Interviewer: What is the starting design, and how does it sit on its target?

The target is the preprotein translocase subunit SecB from Oxalobacteraceae: MLQIKPVKFRLKALEIADASDVDLELGDKKLSLSVEALRITDNLVEIALHLRLLHDEGMGMKVNYAVEFEVKNEKVAEFIVTDETLQDTFMQVNAPAIAYPFLRAFVATVCTNSGLNPLMLPPVNFQAMFNARQKNGPVPAQKSAIIEVN

The starting design is a 91-residue minibinder: SRKLTTEELIEKFMKKAREVVEEFRNGEISKKQLINKLENILIYAASALRKLRRQSLKEYKIWKEKVKELYKSFKGDLGEKKYREFERMLN

Co-folded model of the target and the binder:
Amino acid sequence: MLQIKPVKFRLKALEIADASDVDLELGDKKLSLSVEALRITDNLVEIALHLRLLHDEGMGMKVNYAVEFEVKNEKVAEFIVTDETLQDTFMQVNAPAIAYPFLRAFVATVCTNSGLNPLMLPPVNFQAMFNARQKNGPVPAQKSAIIEVN
Amino acid sequence: SRKLTTEELIEKFMKKAREVVEEFRNGEISKKQLINKLENILIYAASALRKLRRQSLKEYKIWKEKVKELYKSFKGDLGEKKYREFERMLN
């Protein structure tokens, strides 16, 4: 069984501007979230959360928020992350679920400090996102599912 | 490529709103999709209108009225309650 431990939290990118000036590509949705997993070293994985958000007060936001995880396998003394590891539910479900509350807090803070009504991101079912990817067949490594919030 | 003026951007959003309503009338999207799409377009248009207000109060008043009249023409598609919600977003 894989063991994961968050070791670093990092905002990789933030864009916030008038919604009319930002290409959000949201259609009928208020937000889109995707997950990207990247191997950093033999035992270190970065989980990046890519958020596109339309705030009701007319601001658009794009966020790339990342958490680095130390990865171990309790049955392997010198475990090395592989492409198969990146597609495991620990990386595609558990790690994003640990990272997501930090993105939620960040977005709320950005809204408050930007003169906007506070916005709490909704709960996300990362297991459902993963299951949907599996039903649609193989996808490129590190490609992530998009969620809807209405 | 040439960047749109604020007025041209508002006109683009108005065109998109008309297209969405036509899709609904043709049975291509659900009522829930219609409402959600029109709400988002209205948020984008309102954002552009605030920008226009900073540029020219005269043009702001003209274009705000154009957007209001357009959404008023969608009242039958939206229903009275949802139309009133959108009307408040423009005030």

Designer: All the structures and binding changes here are computed predictions rather than experimental observations. The binder rests mainly on its second helix. There, Asn40 hydrogen bonds to the target's Lys30 and the backbone of Gly27 and Lys29. Binder Asn40, Ile43 and Tyr44 gather around target Leu54, while binder Ser47 bonds to the backbone of target Ala19, Ser20 and Gly58. Salt bridges join binder Glu39, Lys51 and Arg54 to target Lys30, Asp21 and Asp18, respectively. From the first helix, Leu9 and Phe13 lean against target Ser20.

Interviewer: What happens when the binder takes Phe13 to Ser, Asn36 to Thr and Ile43 to Asp?

Designer: That candidate is predicted to be damaging. Position 13 lets go of target Ser20, and position 36 of target Asp28 and Asn150. Ile43 lies against target Leu54 and Asp56, a greasy and acidic spot that probably suits aspartate poorly. The binder's Glu39 salt bridge and Asn40 bonds to the target backbone also disappear, though no single mutation can be blamed.

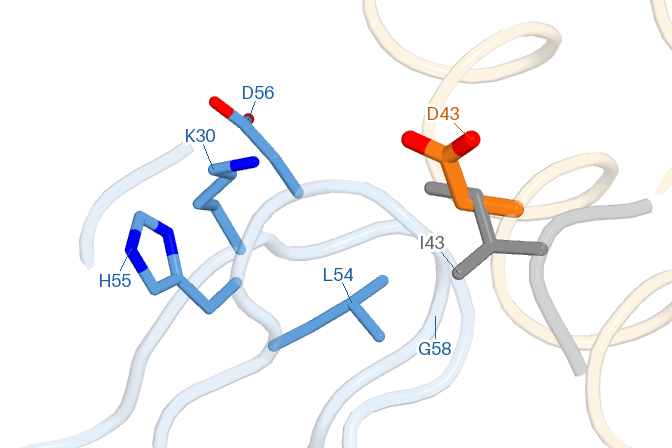
Binder Ile43 to Asp near target Lys30, Leu54 and Asp56, with the old side chain gray, the new one orange and target residues blue. Dashes in these pictures mark polar contacts in a single prediction; only those that persist from model to model count as bonds in the text.

Interviewer: And Tyr60 to Met, in the binder's third helix?

Designer: It is predicted to be tolerated, with binding about the same. Neither side chain has lasting contact with the target. The starting design remains the current lead.

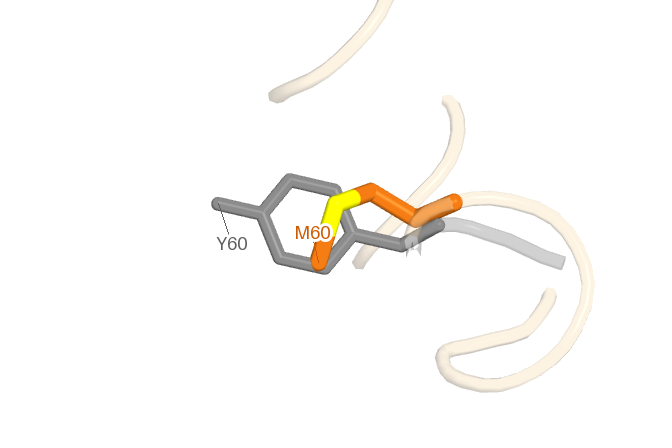
Binder Tyr60 to Met, with no target residue near enough to draw.

Interviewer: What about Asn36 to His?

Designer: This mutation is predicted to be severely damaging. Asn36 touches target Asp28 and hydrogen bonds to target Asn150, whereas with histidine the binder cannot be placed reliably. The ring may be too bulky for that spot.

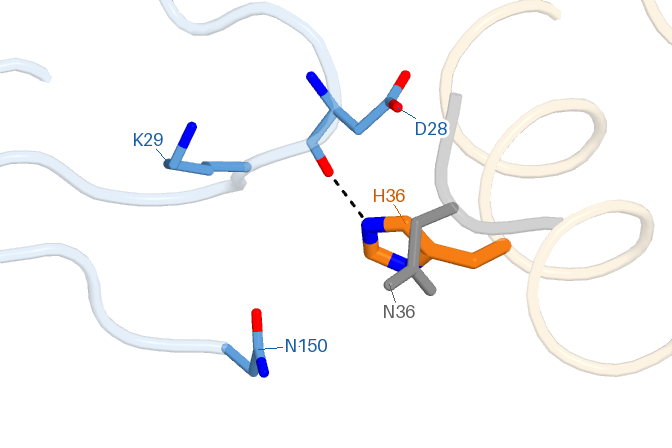
Binder Asn36 to His beside target Asp28, Lys29 and Asn150.

Interviewer: How does Ile43 to Pro fare?

Designer: Proline is predicted to be highly damaging. The contacts of Ile43 with target Leu54 and Asp56 give way to an uncertain binding arrangement. Proline lacks the backbone hydrogen a helix relies on, so it probably distorts the main binding helix.

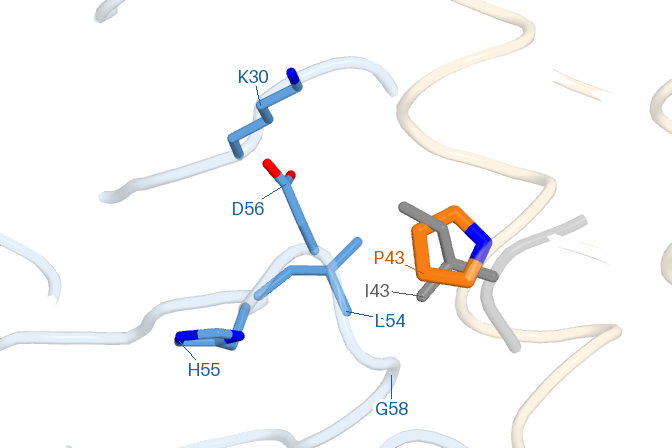
Binder Ile43 to Pro near target Leu54, His55 and Asp56.

Interviewer: What does Tyr44 to Arg do?

Designer: It is predicted to be advantageous. Tyrosine rests against target Ala19, Leu24 and Leu54. Arginine still touches Ala19 and hydrogen bonds to the backbone of target Ala19 and Val22. Its long reach and positive, hydrogen-donating tip plausibly suit backbone carbonyls in this acidic stretch, even though binder Ser47 loses its bonds to the target backbone. This candidate becomes the current lead.

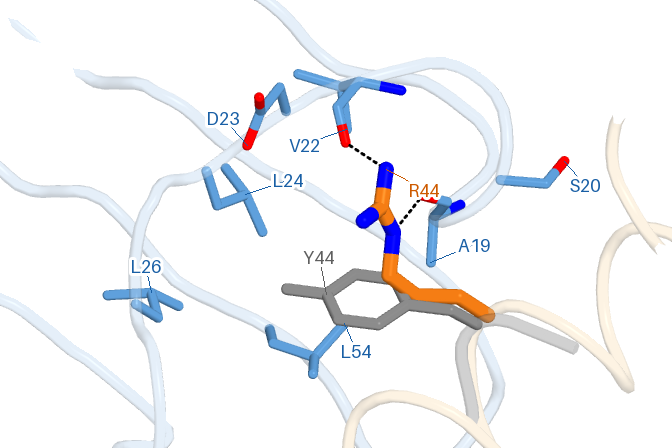
Binder Tyr44 to Arg among target Ala19, Val22, Leu24 and Leu54.

Interviewer: With Arg44 in place, what comes of Phe13 to His, Gln33 to Glu and Ser47 to Arg?

Designer: Together they are predicted to be very damaging. In the current lead, Phe13 meets target Ser20, Gln33 grazes target Asp28, and Ser47 lies lightly against target Asp18, Ala19, Ser20 and Gly58. Arginine could crowd that space and glutamate could repel Asp28, but there is no dependable structure to support either idea.

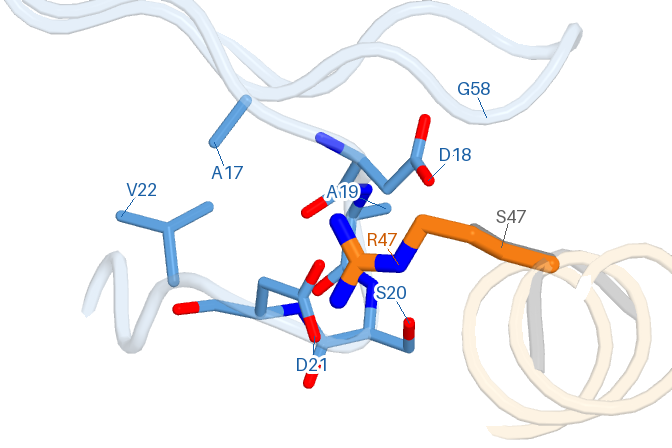
Binder Ser47 to Arg, overlaid on the earlier design's pose, near target Asp18, Ala19, Ser20 and Gly58.

Interviewer: Suppose Ser47 to Arg comes with Leu9 to Ile and Ala48 to Met?

Designer: That combination is also predicted to be severely damaging. All three original residues brush target Ser20, and the candidate finds no trustworthy placement. Arg47 is a suspect shared with the previous candidate, although it never appears alone.

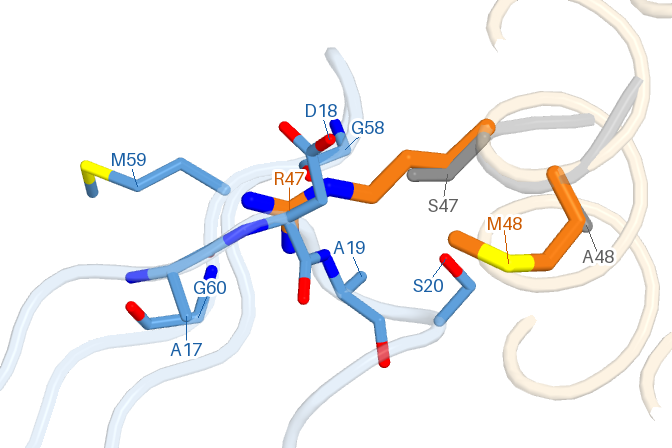
Binder Ser47 to Arg and Ala48 to Met, overlaid on the earlier design's pose, near target Ala19, Ser20, Gly58 and Met59.

Interviewer: What about Glu39 to Met?

Designer: Methionine is predicted to be tolerated. The salt bridge to target Lys30 dwindles to a faint contact, yet modelled binding hardly changes, suggesting that this charge pair adds little. The current lead keeps Glu39.

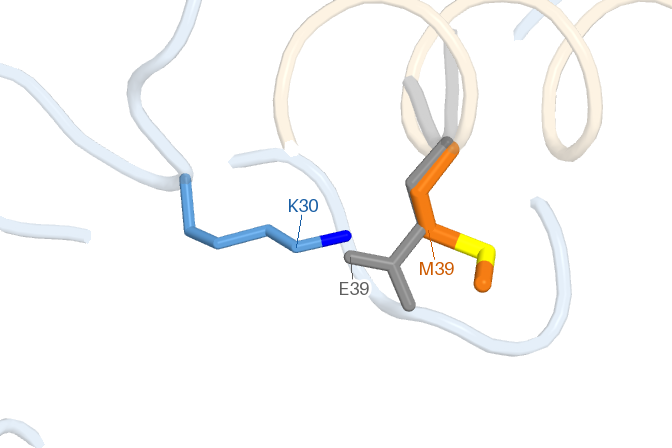
Binder Glu39 to Met beside target Lys30.

Interviewer: And Phe13 to Met, Lys37 to His and Arg50 to Leu?

Designer: The set is predicted to be tolerated, with no real gain, so it is not carried forward. Met13 preserves the contact with target Ser20, and His37 reaches target Gly27 as well as Asp28. Leu50 gives up a hydrogen bond to the backbone of target Glu57. Elsewhere, binder Ser47 regains backbone bonds to target Ala19 and Ser20, while binder Arg44 loses its bond to target Val22. These changes may cancel out.

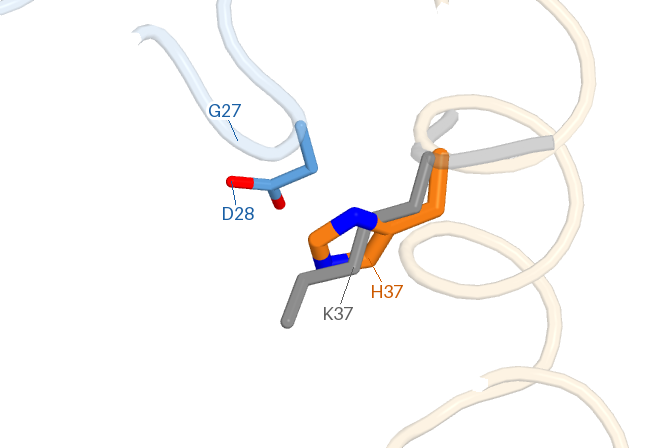
Binder Lys37 to His next to target Gly27 and Asp28.

Interviewer: How does Ser47 to Val do alone?

Designer: It is predicted to be damaging. Valine makes fuller contact with target Asp18, Ser20 and Gly58, but more contact need not help. A branched, nonpolar side chain probably fits this polar spot less well than a small hydroxyl able to bond to the backbone.

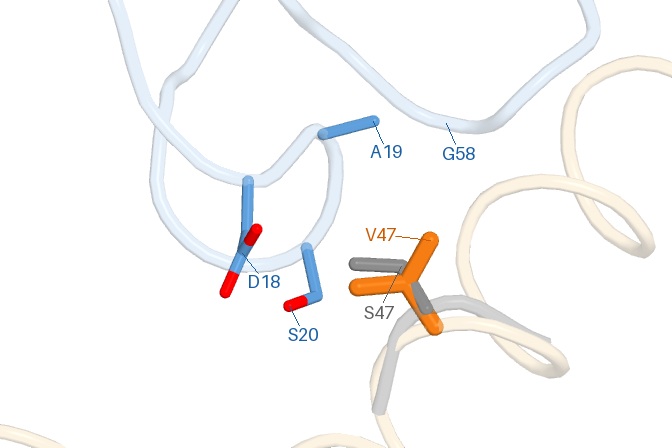
Binder Ser47 to Val among target Asp18, Ala19, Ser20 and Gly58.

Interviewer: What follows from Leu9 to Val, Asn40 to Ser and Arg44 to Glu?

Designer: These are predicted to be heavily damaging. No reliable complex emerges. Leu9 only skims the target, but Asn40 and Arg44 both bond to its backbone. Serine may be too short to reach target Gly27 and Lys29, and glutamate cannot donate hydrogen bonds to target Ala19 and Val22. Their separate costs are unknown.

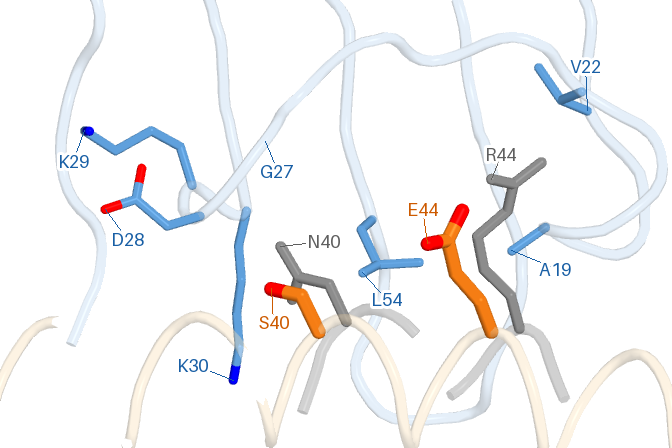
Binder Asn40 to Ser and Arg44 to Glu near target Ala19, Val22, Gly27 and Lys29.

Interviewer: What about Lys37 to Met with Ala48 to Gly?

Designer: The pair is predicted to be advantageous. Met37 lies along target Gly27 and Asp28, where lysine meets only Asp28. Position 48 still just grazes target Ser20, but neighbouring binder Ser47 recovers its bonds to the backbone of target Ala19 and Ser20. Removing a methyl group may let the helix settle closer. Similar contacts appear in the His37 candidate without a net gain, so the explanation is tentative. Both mutations join Arg44 in the current lead.

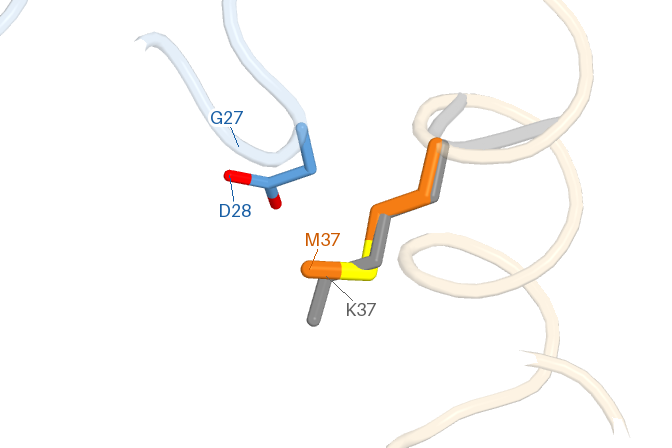
Binder Lys37 to Met beside target Gly27 and Asp28.

Interviewer: From there, what do Asn36 to Asp, Arg44 to Trp and Lys51 to Tyr do?

Designer: They are predicted to be severely damaging, and the binder's position becomes uncertain. Asp36 would put a negative charge by target Asp28, tryptophan is unlikely to reproduce arginine's backbone bonds, and tyrosine cannot keep the salt bridge to target Asp21. Each makes the binder less positive against an acidic surface, which may be their common problem.

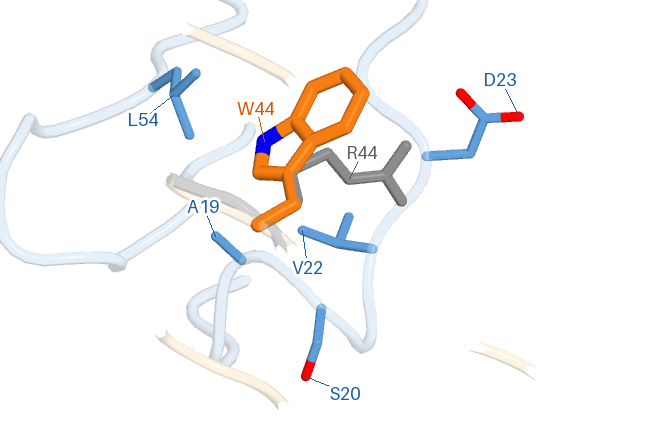
Binder Arg44 to Trp, overlaid on the earlier design's pose, near target Ala19, Val22 and Leu54.

Interviewer: And Ser47 to Gly with Lys51 to Glu?

Designer: This candidate is predicted to be strongly damaging. Glycine loses the hydroxyl that bonds to target Ala19 and Ser20. Lys51 touches target Asp18 and pairs with Asp21, whereas glutamate holds neither, plausibly through repulsion. Binder Arg50 switches from target Glu57 to a salt bridge with Asp18, apparently too little to compensate.

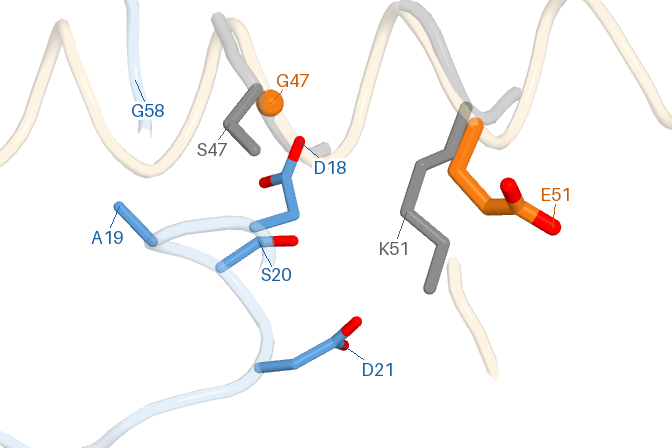
Binder Ser47 to Gly and Lys51 to Glu near target Asp18, Ala19, Ser20 and Asp21.

Interviewer: How about Leu9 to Lys, Asn40 to Ala and Arg50 to Gln?

Designer: Taken together, they are predicted to be very damaging. Lys9 gains a salt bridge to target Asp21, but Ala40 forfeits the hydrogen bonds to target Gly27, Lys29 and Lys30, and Gln50 releases target Glu57. Binder Met37 also slips off target Gly27, and binder Glu39 ends up near the like charge of target Asp56. Losing Asn40 seems the likeliest cause, since an earlier candidate tolerates replacing Arg50.

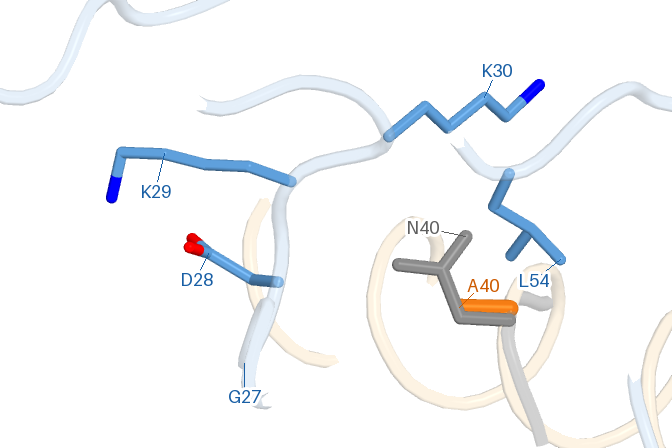
Binder Asn40 to Ala near target Gly27, Lys29, Lys30 and Leu54.

Interviewer: What happens with Phe13 to Ser, Glu39 to Trp and Arg44 to Val?

Designer: The combination is predicted to be highly damaging. Ser13 loses target Ser20, and Trp39 trades the salt bridge with target Lys30 for glancing contacts. Val44 touches target Ala19 and Ser20 but cannot supply arginine's hydrogen bonds. The whole binder shifts, perhaps because several supports go at once.

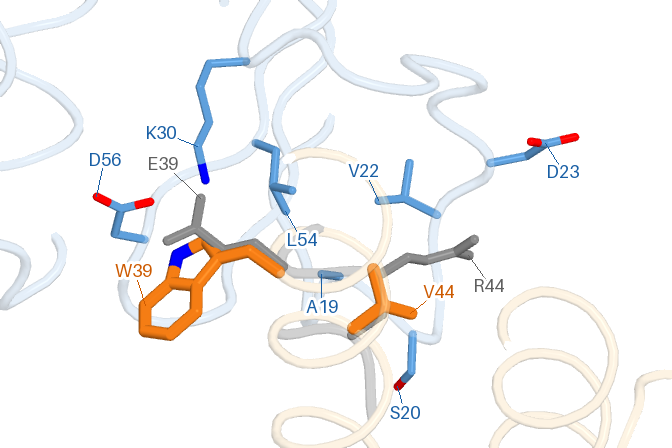
Binder Arg44 to Val and Glu39 to Trp near target Ala19, Ser20, Lys30 and Asp56.

Interviewer: And Leu9 to Lys, Trp63 to Phe and Leu70 to Val?

Designer: This set is predicted to be advantageous and becomes the current lead. Where leucine only skims target Ser20 and Asp21, Lys9 forms a salt bridge with Asp21, this time with binder Asn40 intact. Positions 63 and 70, in the third helix, have no persistent target contact before or after. The new charge pair is the visible explanation, but effects within the binder could also contribute.

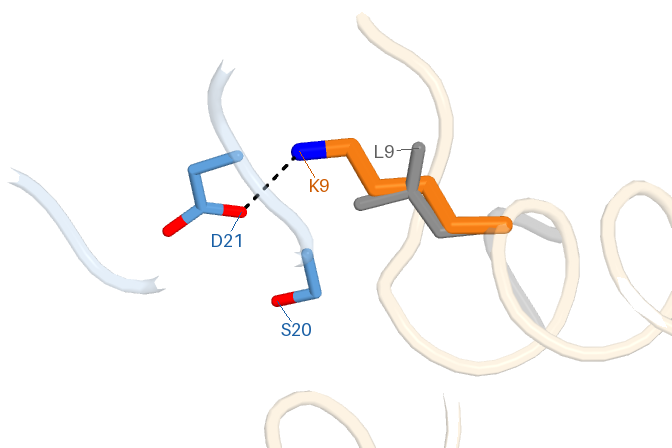
Binder Leu9 to Lys beside target Ser20 and Asp21.

Interviewer: Which design is best overall?

Designer: That last candidate, which carries Leu9 to Lys, Lys37 to Met, Tyr44 to Arg, Ala48 to Gly, Trp63 to Phe and Leu70 to Val. It is predicted to bind far better than the start, and its interface is modelled with confidence.

Its sequence is: SRKLTTEEKIEKFMKKAREVVEEFRNGEISKKQLINMLENILIRAASGLRKLRRQSLKEYKIFKEKVKEVYKSFKGDLGEKKYREFERMLN

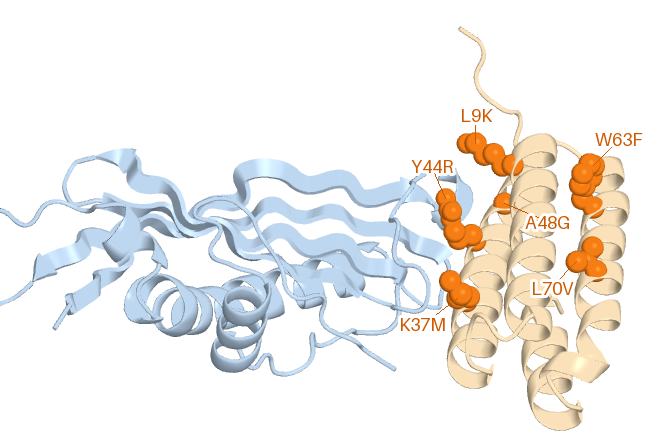
The whole final complex, with the target pale blue, the binder pale orange and side chains that differ from the start as orange spheres.

Interviewer: So what does this target want from a binder?

Designer: The predictions favor an unbroken helix whose side chains hydrogen bond to the target's backbone: Asn40 to target Gly27 and Lys29, Arg44 to target Ala19 and Val22, and a small Ser47 to target Ala19 and Ser20. They also favor binder lysines at 9 and 51 facing target Asp21. Around these, nonpolar Ile43 covers target Leu54, Phe13 meets target Ser20, and compact Asn36 sits by target Asp28. Binder Met37 and Gly48 are favored as a pair, while positions 39 and 60 look more forgiving.

On the binder, the predictions argue against proline at 43, histidine at 36 and valine at 47. With less certainty, because the mutations come in groups, they also discourage shortening Asn40, replacing Arg44, putting arginine at 47, and turning acidic side chains toward the target's aspartates.